# Nanobody variants against a bacterial YlxP-like protein

Target, the YlxP-like protein: MVLGVLTVEYRLHGNDSLKGKRRIANSLKQKVRNTFNVAIAEVETEDSLTMLRLAVVSVSNSHQHLQSRLDKCLAMMEAVCPEEMVYSDIEIFAAD

Starting nanobody, numbered sequentially along its chain: QLQLVESGGGLVQPGGSLRLSCEASGFGSDMFLMMWYRQAPGKQRELVAFIDLDGLIYYADSVKGRFTISRDNAKNTVYLQMNSLRPEDTAIYYCAKYVSISGGGESYWGKGTPVTVSS

Computed backbone of the complex, before any changes:
Amino acid sequence: MVLGVLTVEYRLHGNDSLKGKRRIANSLKQKVRNTFNVAIAEVETEDSLTMLRLAVVSVSNSHQHLQSRLDKCLAMMEAVCPEEMVYSDIEIFAAD
Amino acid sequence: QLQLVESGGGLVQPGGSLRLSCEASGFGSDMFLMMWYRQAPGKQRELVAFIDLDGLIYYADSVKGRFTISRDNAKNTVYLQMNSLRPEDTAIYYCAKYVSISGGGESYWGKGTPVTVSS
């Protein structure tokens, strides 16, 4: 069994309100959840109006399938969100 | 040599149909995404649809129900069937392939095929 974590961070250019950030974040989370078998949440940036860090997690029996799922998820997040992605990382590790 | 070649664009009246093709060469057969984007003059490029080898499909809300993405693995070709075309579908349509490289990836792009929907 393998676990995987995709972490992305966006810079929200010109955003000056929590409502604006929530709209961006909720739209992206819903698109990801509706397309992929993953869980997604904001992490570490709750106190920022200008940064949005999202963590995406999933599980598989296949390292290759999990890598592929998270790669596709990253590609979608980059393509559907107009904000600047300034960071991304994928880690996959065994969990017995 | 890695190439994506789009074809099938043109001028069509509202309500008409076009079928775009994207032939991929120089890439191995894999499980990565094949995607269609479009860019209208003065606008940002937007994702239209994608398909993977396992049949995972995404459509943008603006085209859902009108466009169909498919692939022919024997020909390394991805298709976009565009029905019930509207003037707002006017754009250059690009084929793209996402290739994963350990902890990240790169997208490869075709040259684009123009689609004009007007009376």

Nothing here was measured; every structure and outcome came from a predictive model.

## Candidate 1: Y58F

In the binder's CDR2, Y58 rested against M76 and V80 on a target helix. Following Y58F, the binder was predicted to hold the target less tightly than the starting design did. The model could not place it reliably, so no new contacts could be read. Phenylalanine lacks only the hydroxyl of tyrosine, which suggested that this group mattered.

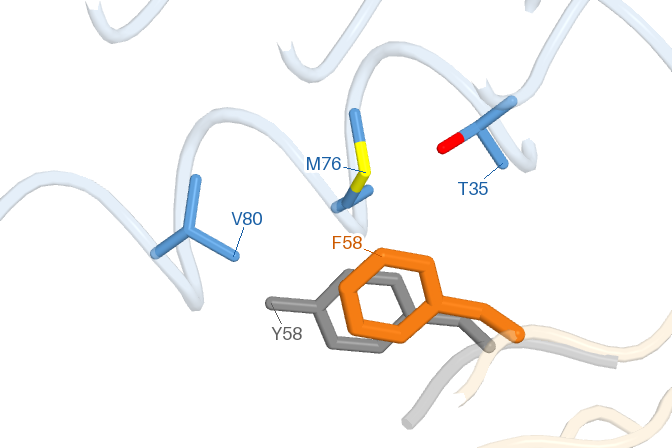
Y58F, with the old side chain in gray, the new one in orange, and target T35, M76 and V80 in blue. These views use one predicted model apiece and draw its polar contacts as dashes; the text follows the consensus of the predictions, so the two can differ.

## Candidate 2: M31T+L56N

Binder M31 in CDR1 lay against target S68, and L56 in CDR2 against target F36. From what the model said, M31T+L56N likely enhanced binding, and both changes were carried forward.

T31 only grazed target S68 and K72. N56 kept the contact with target F36, which binder F50 now reached too. Polar side chains may have suited these spots better than hydrophobic ones, but neither change was tested alone.

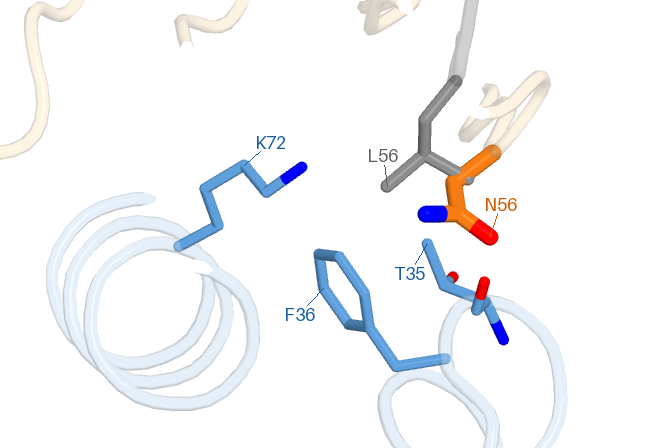
L56N with target T35, F36 and K72.

## Candidate 3: F50H+N56D

In CDR2, F50 sat against target T35, F36 and M76, while N56 shared the contact with F36. Honestly, the F50H+N56D mutant looked like a large step backward in the prediction, and it was set aside. No dependable pose emerged. A more polar ring and a new charge probably suited this largely hydrophobic patch poorly, though either could have been responsible.

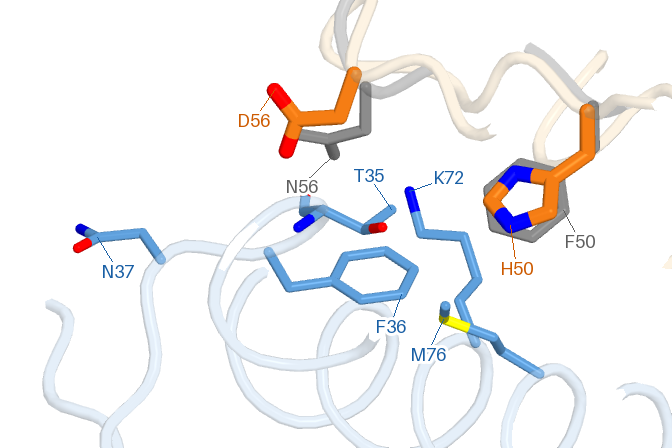
F50H+N56D, overlaid on the earlier design's pose, with target T35, F36, N37, K72 and M76.

## Candidate 4: D54K+I101V

Binder D54 in CDR2 formed a salt bridge with target K72, and I101 in CDR3 brushed target D71. Following D54K+I101V, the binder was expected to bind far less tightly than the best design so far. Its position on the target was uncertain. Putting a positive charge beside target K72 was the likelier cause, although I101V could not be excluded.

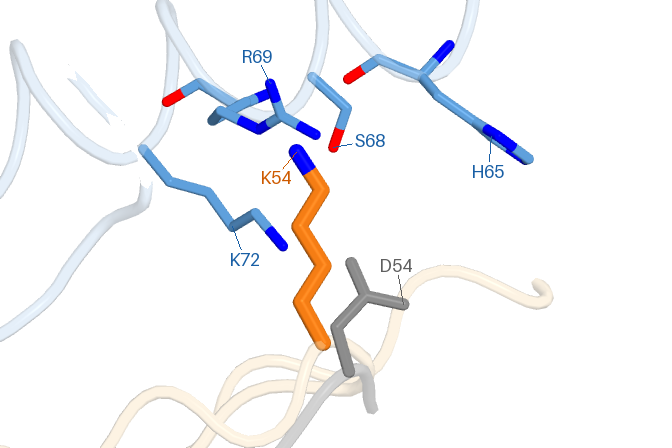
D54K, overlaid on the earlier design's pose, with target H65, S68, R69 and K72.

## Candidate 5: Y98F

Y98 in the binder's CDR3 leaned on target A75. According to the model, Y98F likely diminished binding sharply, so the tyrosine stayed. The complex was too uncertain to interpret. The hydroxyl may have served a polar role, but the earlier contact with an alanine did not explain so large a loss.

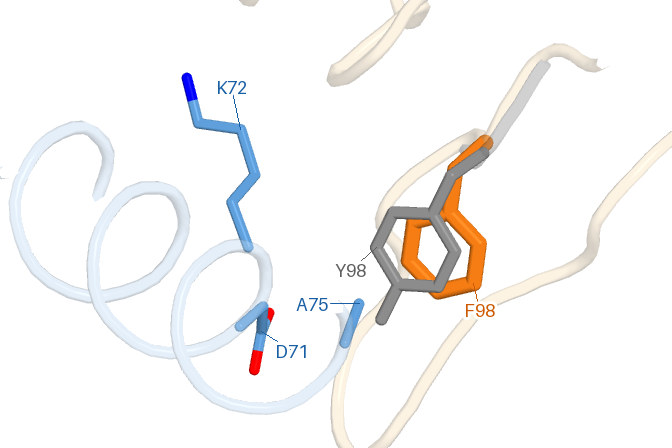
Y98F, overlaid on the earlier design's pose, with target D71, K72 and A75.

## Candidate 6: L33I

Binder L33 in CDR1 lay against target K72. The L33I mutant looked like a major setback for predicted binding and was dropped. The model found no convincing placement for it. Isoleucine matches leucine in size but branches closer to the backbone, so shape probably mattered here as well as hydrophobicity.

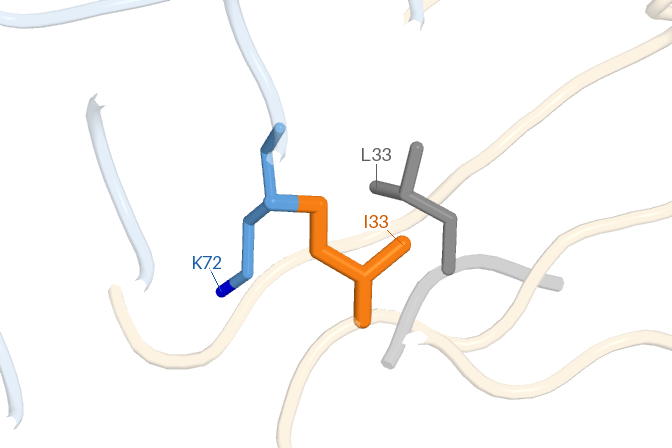
L33I with target K72.

## Candidate 7: Y58F+S100H

In the best design so far, Y58 touched target K31, M76 and V80, and S100 in CDR3 hydrogen-bonded to target D71. Following Y58F+S100H, the binder was predicted to bind much less tightly. There was no trustworthy pose to inspect. Y58F had already been unfavorable in the starting design, and a bulky histidine may also have disrupted the serine's hydrogen bond.

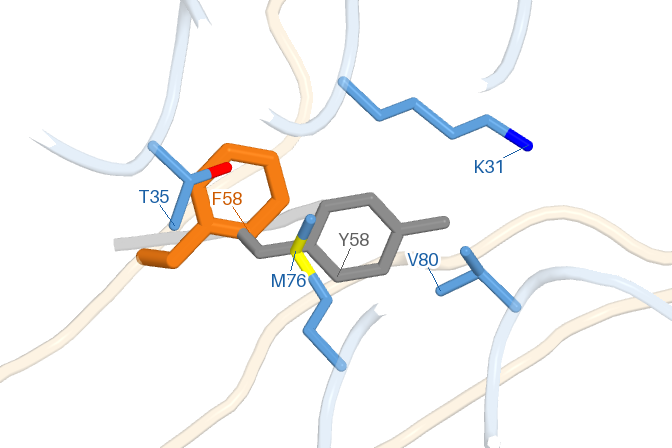
Y58F with target K31, T35, M76 and V80.

## Candidate 8: S102G

S102 in the binder's CDR3 had no lasting contact with the target. From what the model said, S102G likely enhanced binding, and this became the best design so far.

G102 itself only skimmed target Q67 and D71. However, the backbones of binder G103 and G104 now hydrogen-bonded to D71, and binder S100 settled against target S68. Glycine allows backbone angles that other residues disfavor, which plausibly let the loop turn toward the carboxylate.

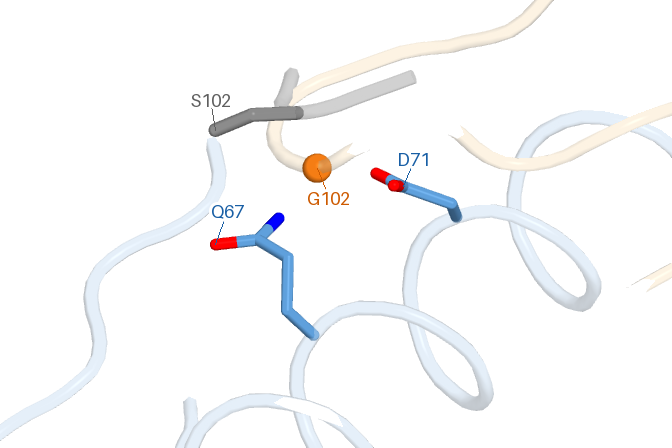
S102G with target Q67 and D71.

## Candidate 9: Y98F

With S102G in place, binder Y98 contacted target D71 and K72 as well as A75. Honestly, the Y98F mutant looked like a long step backward in the model. It again lacked a reliable pose. The same loss in two backgrounds suggested a need for the hydroxyl, perhaps because of those charged neighbors, although no hydrogen bond from it to the target had been identified.

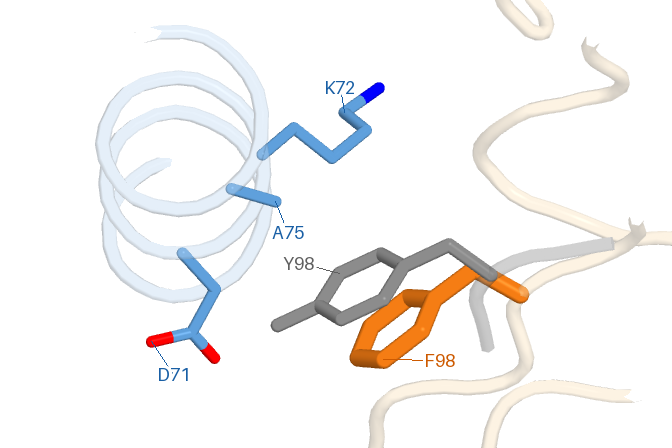
Y98F, superimposed on the earlier design's pose, with target D71, K72 and A75.

## Candidate 10: Y58F+S100K

Binder Y58 lay across target K31, M76 and V80. Binder S100 touched target S68 and D71 and hydrogen-bonded to the latter. Following Y58F+S100K, computed binding was far weaker, and neither change was kept.

The model did not settle on an arrangement. Lysine could in principle pair with target D71, but it may have been too long for the serine's place. Its effect could not be separated from that of Y58F.

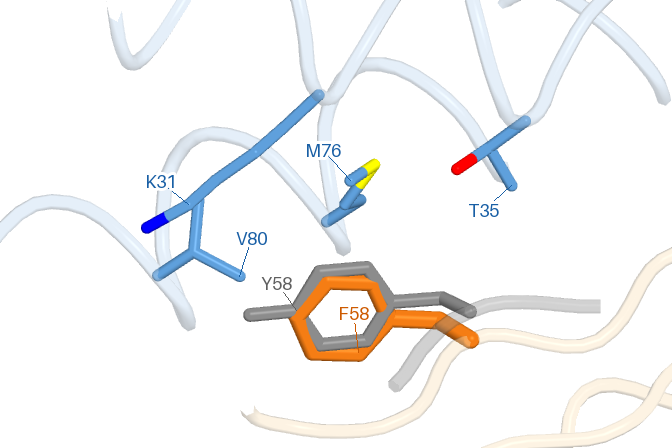
Y58F beside target K31, T35, M76 and V80.

## Candidate 11: F50Y+G104K

Binder F50 nestled against target T35, F36 and M76, and the backbone of binder G104 hydrogen-bonded to target D71. By the model's account, F50Y+G104K likely diminished binding greatly. No credible pose was available to show why. An added hydroxyl could have been unwelcome in the hydrophobic patch, or losing the glycine could have strained CDR3.

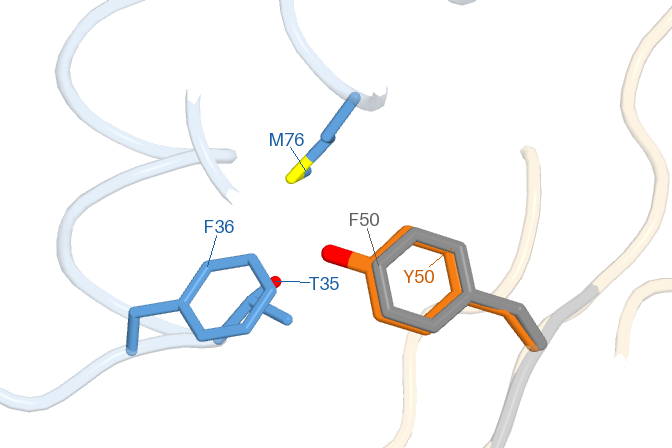
F50Y, overlaid on the earlier design's pose, with target T35, F36 and M76.

## Candidate 12: G28T+L53D

Neither G28 in CDR1 nor L53 in CDR2 touched the target consistently. The G28T+L53D mutant looked like an improvement in predicted binding, and both changes were carried forward.

D53 formed a salt bridge with target K72, while T28 still made no steady contact and binder S100 lost its packing against target S68. Another acid beside binder D52 and D54 plausibly complemented the lysine's charge, but an indirect contribution from G28T remained possible.

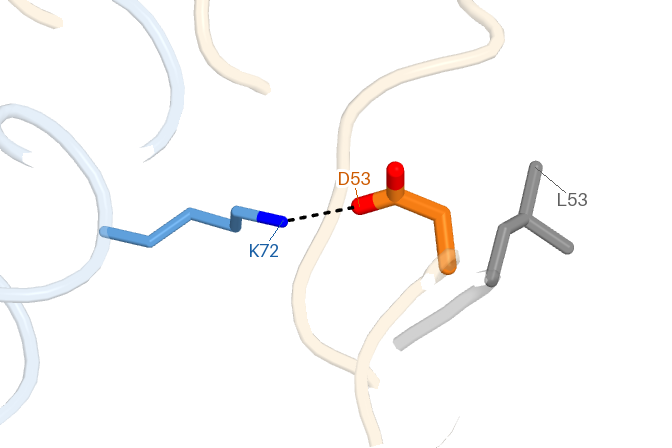
L53D with target K72.

## Candidate 13: Y58D

Binder Y58 still spanned target K31, M76 and V80. Following Y58D, the binder was predicted to bind far less tightly than the best design so far.

D58 made a salt bridge with target K31, and the backbone of binder Y59 hydrogen-bonded to the same lysine. Framework L47 also met target A79. However, position 58 no longer reached target M76 or V80, and binder Y98 lost target K72. The new contacts apparently could not replace a ring covering hydrophobic surface.

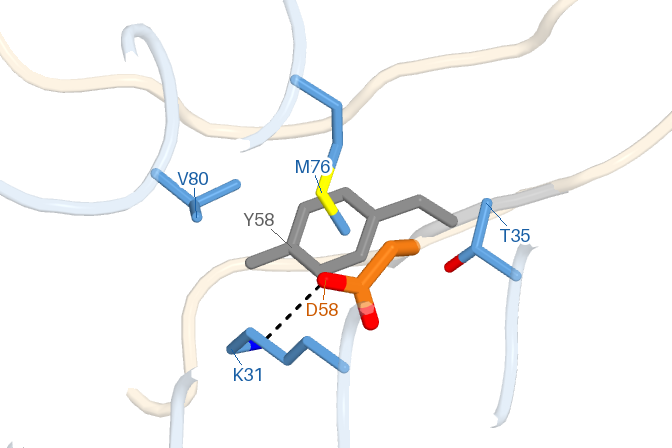
Y58D with target K31, T35, M76 and V80.

## Candidate 14: Y58D+G103S

The backbone of binder G103 hydrogen-bonded to target D71, while Y58 covered target K31, M76 and V80. From what the model said, Y58D+G103S likely diminished binding by a wide margin.

Binder D58 and Y59 again engaged target K31, but S103 had no stable contact. Binder L33 gained target A75 and L47 gained target V80, whereas N56 lost target F36 and Y98 lost target K72. Y58D alone had produced a large drop, so any added cost of G103S was unclear.

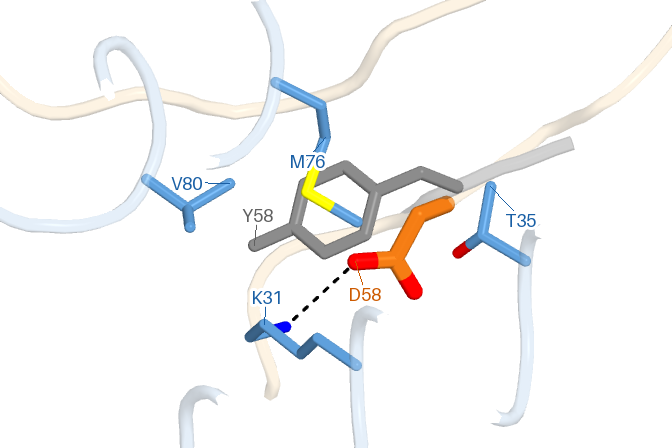
Y58D beside target K31, T35, M76 and V80.

## Candidate 15: T31Q+Y58L

Binder T31 by now rested on target S68 and K72, and Y58 on target K31, M76 and V80. Honestly, the T31Q+Y58L mutant looked like a big step backward in the prediction.

Binder Q31 only grazed target Q64, S68 and K72, and L58 kept target K31 and M76 but missed V80. Binder L47 gained target A79 and D61 formed a salt bridge with target K31, while N56 lost target F36 and Y98 lost target K72. Looser packing at either changed position could have explained the result.

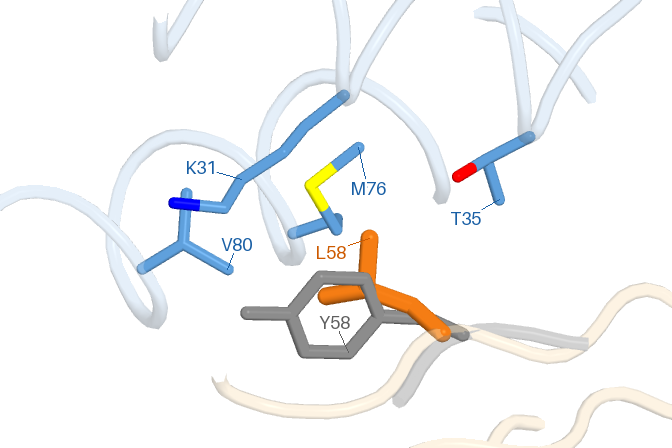
Y58L with target K31, T35, M76 and V80.

## Candidate 16: Y58W

This change enlarged the binder ring that touched target K31, M76 and V80. Following Y58W, the binder was expected to bind less tightly, so tyrosine was retained. W58 reached the same target residues, but binder N56 came away from target F36. The indole seemed to preserve the local packing at some cost to the neighboring fit.

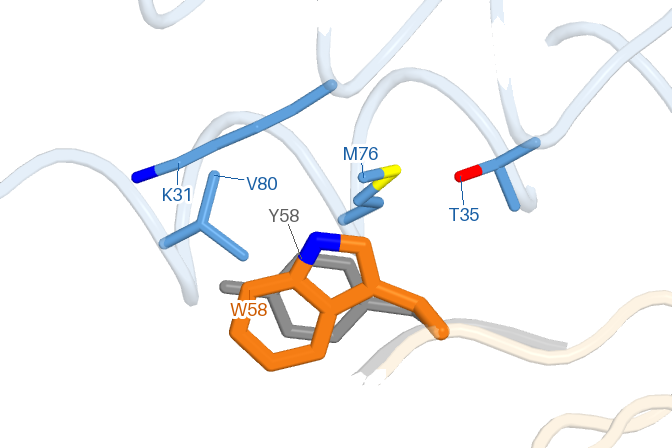
Y58W with target K31, T35, M76 and V80.

## Candidate 17: I57T+G102R

Binder I57 in CDR2 lightly touched target T35, and G102 skimmed target Q67 and D71. According to the model, I57T+G102R likely diminished binding, and the pair was not kept.

T57 still brushed target T35, and R102 found no steady partner. Binder T31 gained a hydrogen bond to target S68, but G103 and G104 lost their backbone bonds to target D71. This fitted the idea that the loop needed glycine at 102, though I57T was not tested separately.

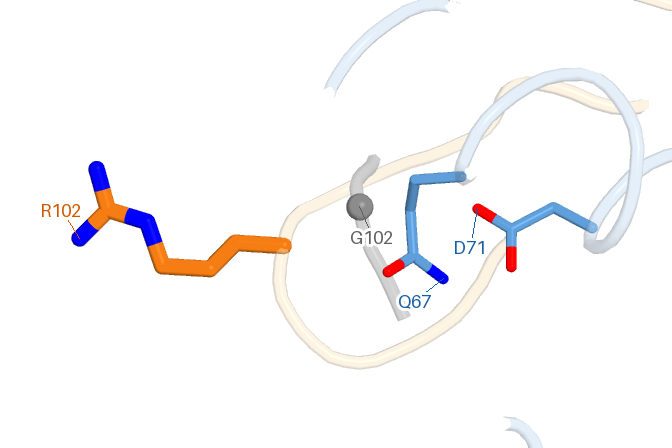
G102R with target Q67 and D71.

## Candidate 18: I101K

Binder I101 made only glancing contact with target D71. In the prediction, the I101K mutant looked like a wash, and isoleucine stayed. K101 touched that aspartate just as lightly and formed no salt bridge, suggesting that this side chain contributed little to the interface.

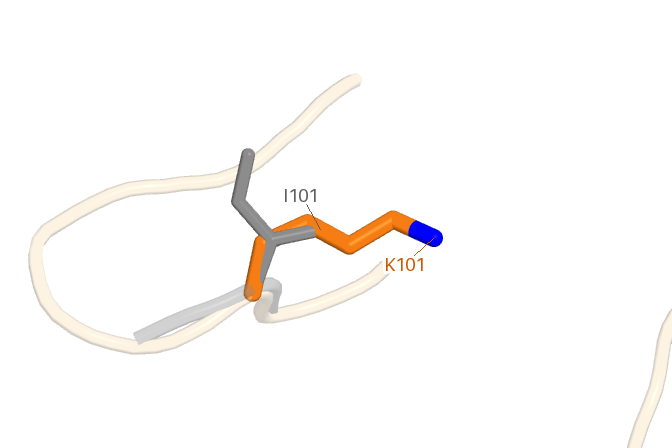
I101K, with no target residue near enough to be drawn.

## The best design overall

Candidate 12 ranked highest, far above the start in predicted binding, and its interface was modelled with confidence. It carried G28T+M31T+L53D+L56N+S102G.

Final sequence: QLQLVESGGGLVQPGGSLRLSCEASGFTSDTFLMMWYRQAPGKQRELVAFIDDDGNIYYADSVKGRFTISRDNAKNTVYLQMNSLRPEDTAIYYCAKYVSIGGGGESYWGKGTPVTVSS

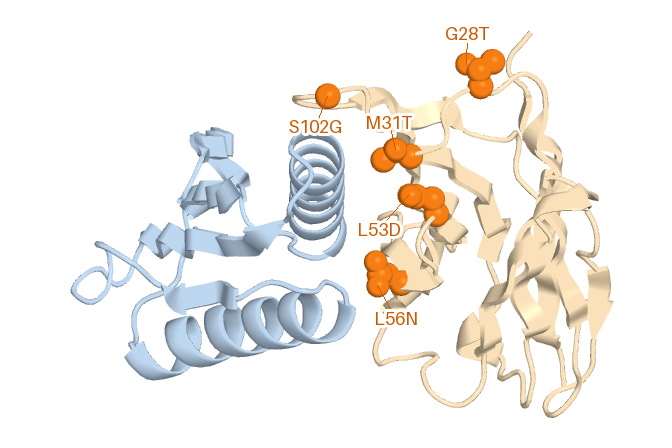
The final complex, with the target in pale blue, the binder in pale orange, and side chains that differ from the start as orange spheres.

## What this target wants from a binder

The predictions favored aromatic rings over the target's hydrophobic surface: binder F50 against target T35, F36 and M76, and binder Y58 against target K31, M76 and V80. Tyrosine outranked phenylalanine, tryptophan and aspartate at 58. It also far outranked phenylalanine at binder position 98, beside target D71, K72 and A75.

Around target K72, they favored leucine at binder position 33 and an acidic run of D52, D53 and D54. The small polar binder residues T31 and N56 were favored as a pair. At target D71, the preferred CDR3 offered hydrogen bonds from S100 and from the backbones of G103 and G104, apparently enabled by glycine at 102.

The predictions argued against removing either tyrosine hydroxyl, moving the branch of L33, or trading the ring at 58 for a salt bridge. Paired changes also cautioned, less directly, against a positive charge at binder position 54, more polar rings at 50, and bulky side chains at 100, 102 or 104.